An arginine juts from a helical face of the target, a lysozyme inhibitor LprI-like N-terminal domain-containing protein from Enterobacterales. Lysines, an isoleucine and a tyrosine lie around it, with an acidic patch further along. The binder is a nanobody that meets this face mainly through its CDR1 and CDR3 loops. All structures and binding effects here are computed, not measured.

Target: MRRILAVILLYSSFSHSADICHNITTSDQVASCSESKKDLADEYLNKQYSALLSKVNSAYMNDEFLKQEFVKNIKVAQRDWIKFRDSNCQLYSFQIDNKSPAYQTTFNECVAKMSEARGKELAELSGNI

Starting nanobody: QVQLVESGGGSVQAGGSLRLSCAASGTIFFIDVMGWFRQAPGKEREGVAALNTKDGSTYYADSVKGRFTVSLDNAKNTVYLQMNSLKPEDTALYYCAAAFFADPDDFDESEVDYWGQGTQVTVSA

Residues are numbered sequentially along each chain, not by an antibody scheme. Each mutant is made from the template, the best nanobody so far.

Is predicted binding impaired by Phe29→Ile in CDR1?

Result: Not at all; it is greatly enhanced, and this mutant becomes the template. Both side chains rest against target Asp42, Glu43 and Asn46. Elsewhere, binder Asp32 gains bonds to target Tyr49 and Lys75, and the backbone of binder Ala102 bonds to that lysine, while binder Thr27 leaves target Asp86 and Phe107. The smaller residue may let the loops settle differently.

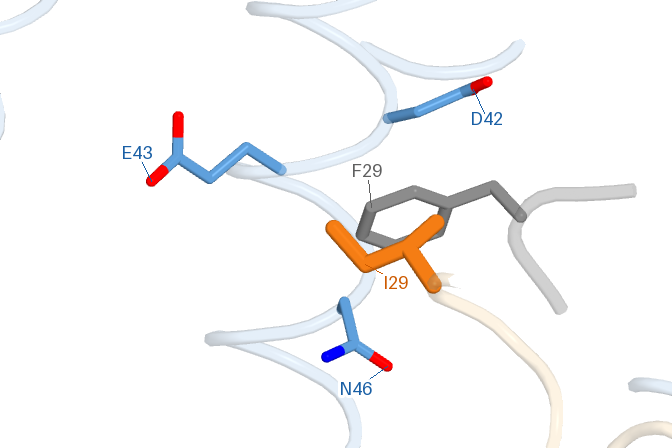
Phe29→Ile, old side chain gray and new orange, with target Asp42, Glu43 and Asn46 in blue. These views use one predicted model apiece and draw its polar contacts as dashes; only those that persist from model to model count as bonds in the text.

Does Phe101→Asp in CDR3 favour or disfavour modelled binding?

Result: It strongly disfavours it. The ring sits among target Tyr49, Gln78, Arg79 and Ile82, whereas the mutant cannot be placed reliably. A short carboxylate probably cannot replace that broad nonpolar surface, even beside an arginine.

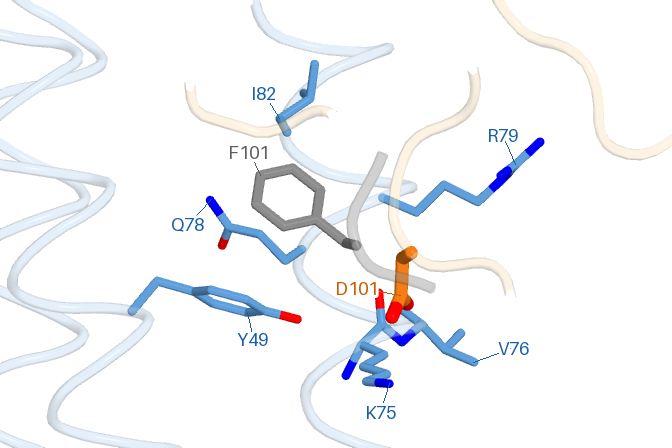
Phe101→Asp with target Tyr49, Lys75, Gln78, Arg79 and Ile82.

Is the Glu111→Lys mutant, edited in CDR3, a stronger binder?

Result: Yes, it is predicted to be stronger, and it becomes the template. Lysine keeps the backbone hydrogen bond to target Arg79 and adds packing against it, though binder Asp32 loses its salt bridge to target Lys75. The packing may help, but the contacts do not fully explain a gain from a positive charge here.

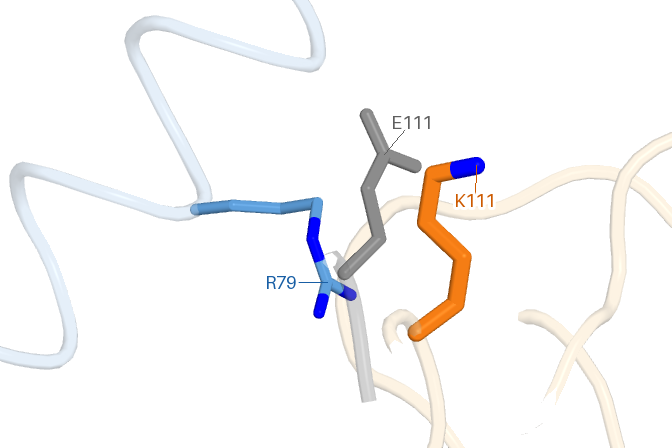
Glu111→Lys beside target Arg79.

How do Phe101→Ile, Lys111→Ser and Asp113→Glu together affect the bound state?

Result: The modelled complex is greatly destabilised, with no dependable arrangement remaining. In the template, all three CDR3 residues touch target Arg79, Asp113 through a salt bridge. Losing the ring is a plausible cause, but the edits cannot be separated.

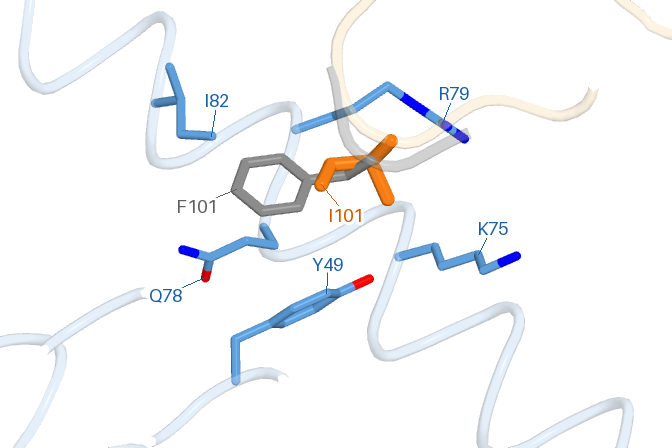
Phe101→Ile with target Tyr49, Lys75, Gln78, Arg79 and Ile82.

What do the CDR3 edits Phe100→Glu, Ala102→Val and Asp103→Phe do to binding?

Result: They severely impair predicted binding and leave the nanobody's position uncertain. In the template, Phe100 covers target Ile82, while Ala102 and Asp103 hold target Lys75 by a backbone hydrogen bond and a salt bridge. Putting charge by the isoleucine and a ring by the lysine probably mismatches both, though no single edit can be blamed.

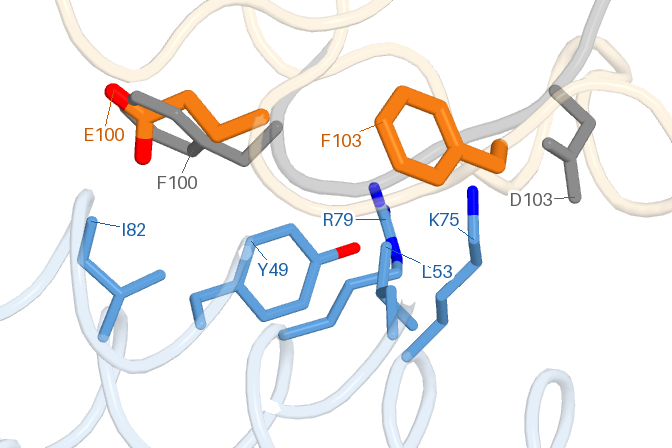
Phe100→Glu and Asp103→Phe, laid onto the template's pose, with target Tyr49, Leu53, Lys75, Arg79 and Ile82.

Would Asp113→Phe hurt the nanobody's grip?

Result: Yes, it is expected to weaken binding. The salt bridge to target Arg79 gives way to packing on Arg79, Ile82 and Lys83. Binder Phe101 gains contacts, but binder residues 100, 102 and 111 lose backbone hydrogen bonds, and Lys111 brings its charge near the arginine. These costs apparently outweigh the packing.

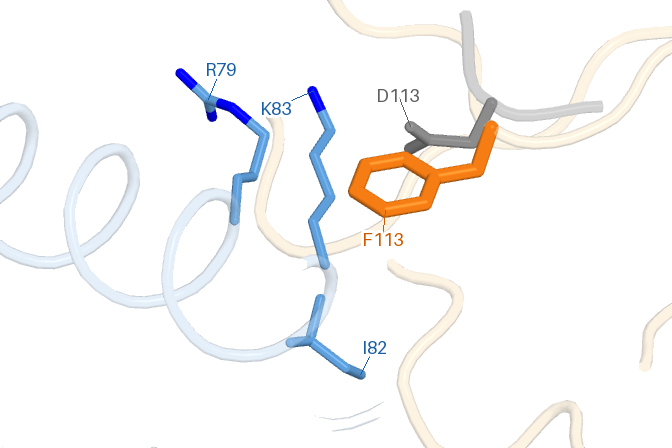
Asp113→Phe with target Arg79, Ile82 and Lys83.

Is binding impaired by Phe100→Leu?

Result: Yes, predicted binding is impaired. Phenylalanine lies against target Ile82 and bonds through its backbone to target Arg79; leucine only grazes them. Although binder Asp32 and Phe101 gain contacts with target Lys75, hydrophobicity without the ring's reach seems insufficient.

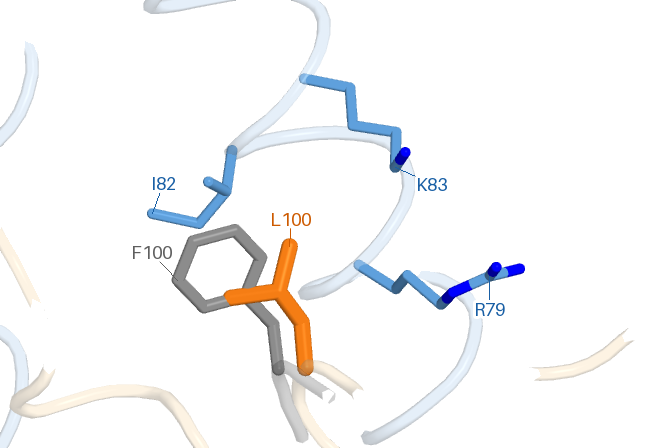
Phe100→Leu with target Arg79, Ile82 and Lys83.

Does Ile29→Asn favour or disfavour binding?

Result: It heavily disfavours computed binding. Isoleucine fits against target Asp42, Glu43 and Asn46, while asparagine scarcely reaches Asp42 and Asn46. Though polar, these helix residues offer carbon surfaces that may suit a nonpolar partner.

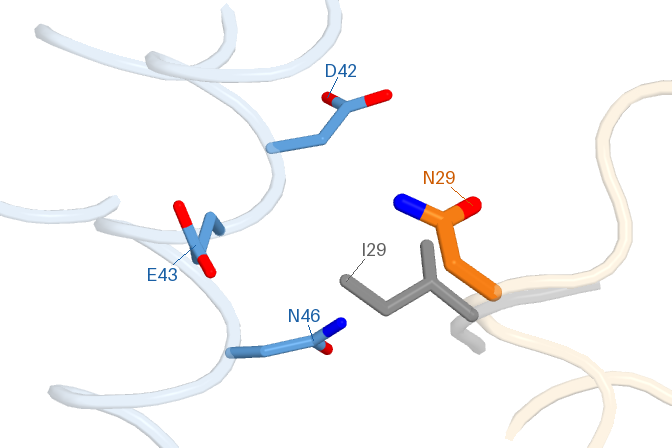
Ile29→Asn with target Asp42, Glu43 and Asn46.

Is the Ala102→Asp mutant a stronger binder?

Result: No, it is predicted to be weaker. The backbone hydrogen bond to target Lys75 persists, and no salt bridge forms. The contacts leave the loss unexplained; stripping water from an unpaired carboxylate is one possible cost.

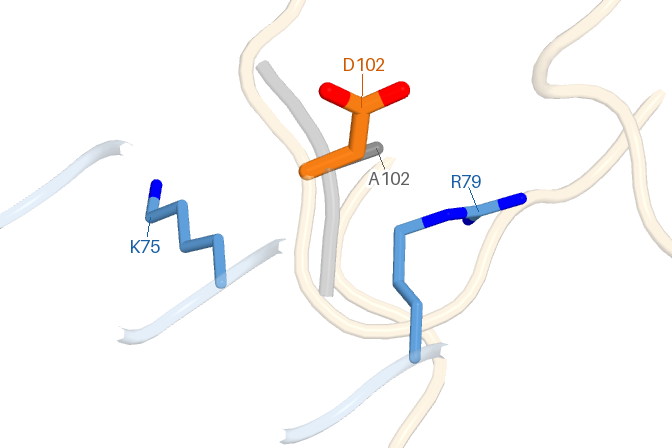
Ala102→Asp with target Lys75 and Arg79.

How would you characterise the impact of Asp32→Glu, Phe100→Tyr and Asp113→Phe on the bound state?

Result: The modelled bound state is stabilised, and all three edits enter the template. In CDR1, Asp32 only brushes target Tyr49, but the longer Glu32 packs against it, hydrogen-bonds to it and forms a salt bridge with target Lys75. Tyr100 still covers target Ile82, and Phe113 lies across target Arg79, Ile82 and Lys83. Backbone bonding to Arg79 passes from binder residues 100 and 111 to Phe101, and the charge of binder Lys111 sits near that arginine.

Asp113→Phe alone is unfavourable, so its companions seem to offset or alter its effect. Glu32 is an attractive explanation, but no mutant isolates it.

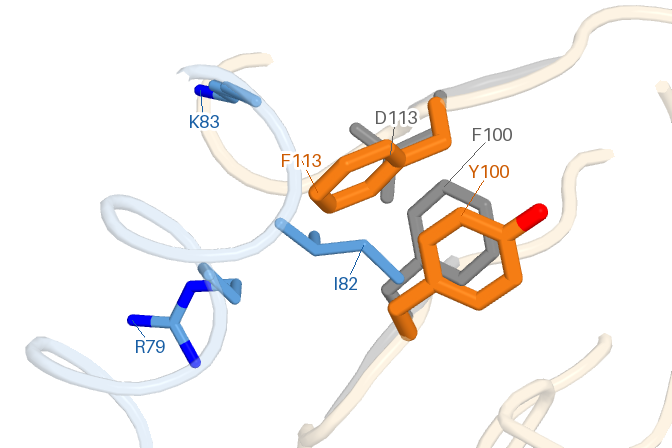
Asp113→Phe and Phe100→Tyr with target Arg79, Ile82 and Lys83.

What does Ile29→Arg do to binding?

Result: It impairs predicted binding. Arginine still lies against target Asp42, Glu43 and Asn46 but forms no salt bridge, and binder Ala102 loses its hydrogen bond to target Lys75. Merely approaching the acids is apparently not enough.

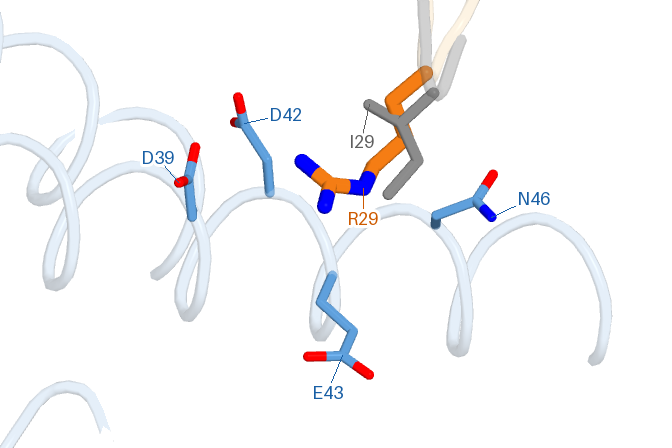
Ile29→Arg with target Asp39, Asp42, Glu43 and Asn46.

Would Thr27→Tyr in CDR1 hurt the grip on the target?

Result: Yes, binding is expected to weaken sharply. Threonine just skims target Lys38 and Asp42, and the mutant yields no trustworthy complex. A bulky ring may not fit at this edge, although the contacts cannot confirm that.

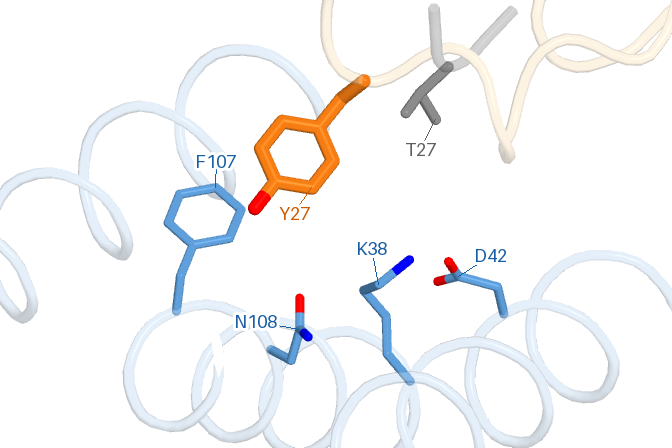
Thr27→Tyr with target Lys38, Asp42, Phe107 and Asn108.

Is binding impaired by Ile29→Leu?

Result: No, predicted binding is about the same, and the template keeps Ile29. Leucine meets the same target residues, Asp42, Glu43 and Asn46, suggesting that size and nonpolar character matter more than branching.

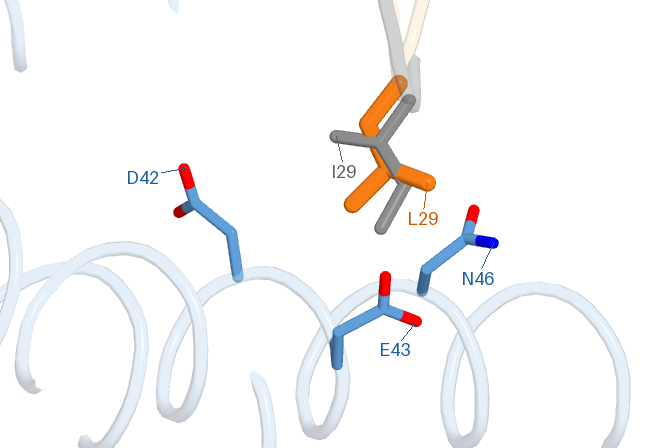
Ile29→Leu with target Asp42, Glu43 and Asn46.

On the present template, does Ile29→Asn favour or disfavour binding?

Result: It again disfavours modelled binding, though less severely. Asparagine makes a backbone hydrogen bond with target Asn46 but gives up isoleucine's packing, and binder Ala102 loses its bond to target Lys75. The new bond seems poor compensation.

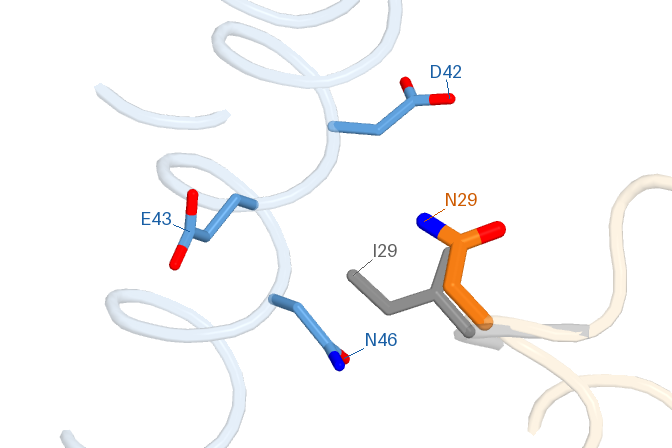
Ile29→Asn beside target Asp42, Glu43 and Asn46.

Is the Phe101→Glu mutant a stronger binder?

Result: No, it is predicted to be far weaker. The template's ring touches target Tyr49, Lys75, Gln78, Arg79 and Ile82; with glutamate, no convincing binding mode emerges. As with aspartate, charge seems no substitute for the ring.

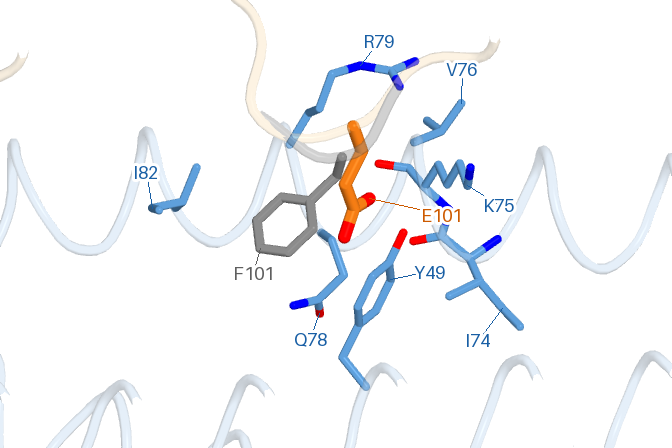
Phe101→Glu, laid onto the template's pose, with target Tyr49, Lys75, Gln78, Arg79 and Ile82.

How does Tyr100→Arg affect the bound state?

Result: The computed bound state is greatly destabilised. Tyrosine covers target Ile82, whereas the mutant has no well-defined placement. Arginine probably sacrifices aromatic packing while bringing positive charge to an already basic helix.

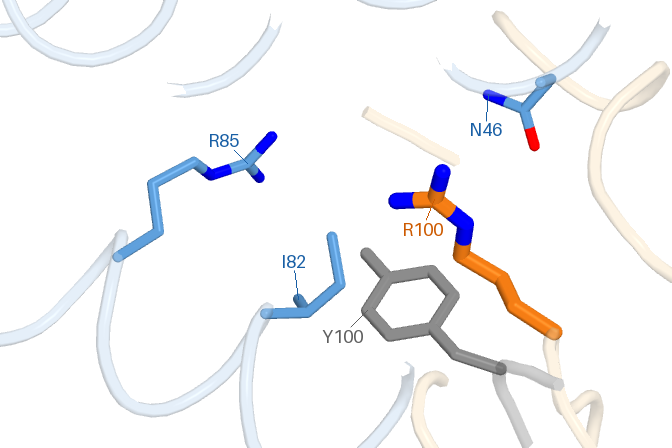
Tyr100→Arg with target Asn46, Ile82 and Arg85.

The best design carries Phe29→Ile, Asp32→Glu, Phe100→Tyr, Glu111→Lys and Asp113→Phe. Its interface is confidently modelled, and it is predicted to bind far better than the starting nanobody.

Final nanobody: QVQLVESGGGSVQAGGSLRLSCAASGTIIFIEVMGWFRQAPGKEREGVAALNTKDGSTYYADSVKGRFTVSLDNAKNTVYLQMNSLKPEDTALYYCAAAYFADPDDFDESKVFYWGQGTQVTVSA

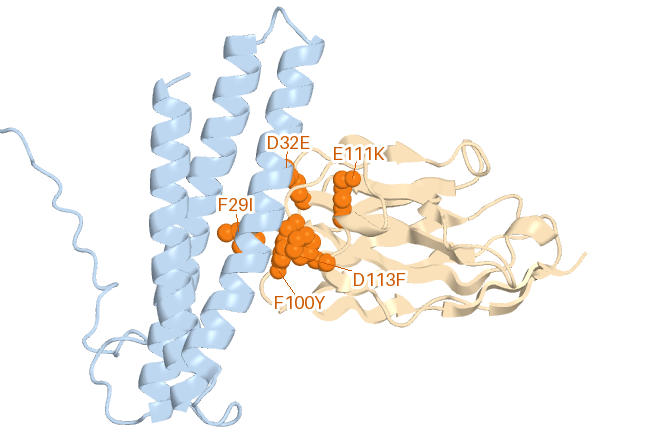
The final complex, target pale blue and binder pale orange, with side chains that differ from the start as orange spheres.

The predictions favour aromatic residues in CDR3 against the target's basic helix: Phe101 among target Tyr49, Arg79 and Ile82, and tyrosine or phenylalanine at binder position 100 over Ile82. In CDR1 they favour isoleucine or leucine at 29 against target Asp42, Glu43 and Asn46, beside the packing of the unedited Phe30.

Around this core, the best design holds target Lys75 with acids at 32 and 103 and the backbone of Ala102. Lysine is preferred to glutamate at 111, while Phe113 is supported only in company with Glu32 and Tyr100. The predictions discourage acids at 101, aspartate at 102, leucine or arginine at 100, tyrosine at 27, and phenylalanine, asparagine or arginine at 29. Charged as this target is, they do not reward trading the core's close packing for an opposite charge.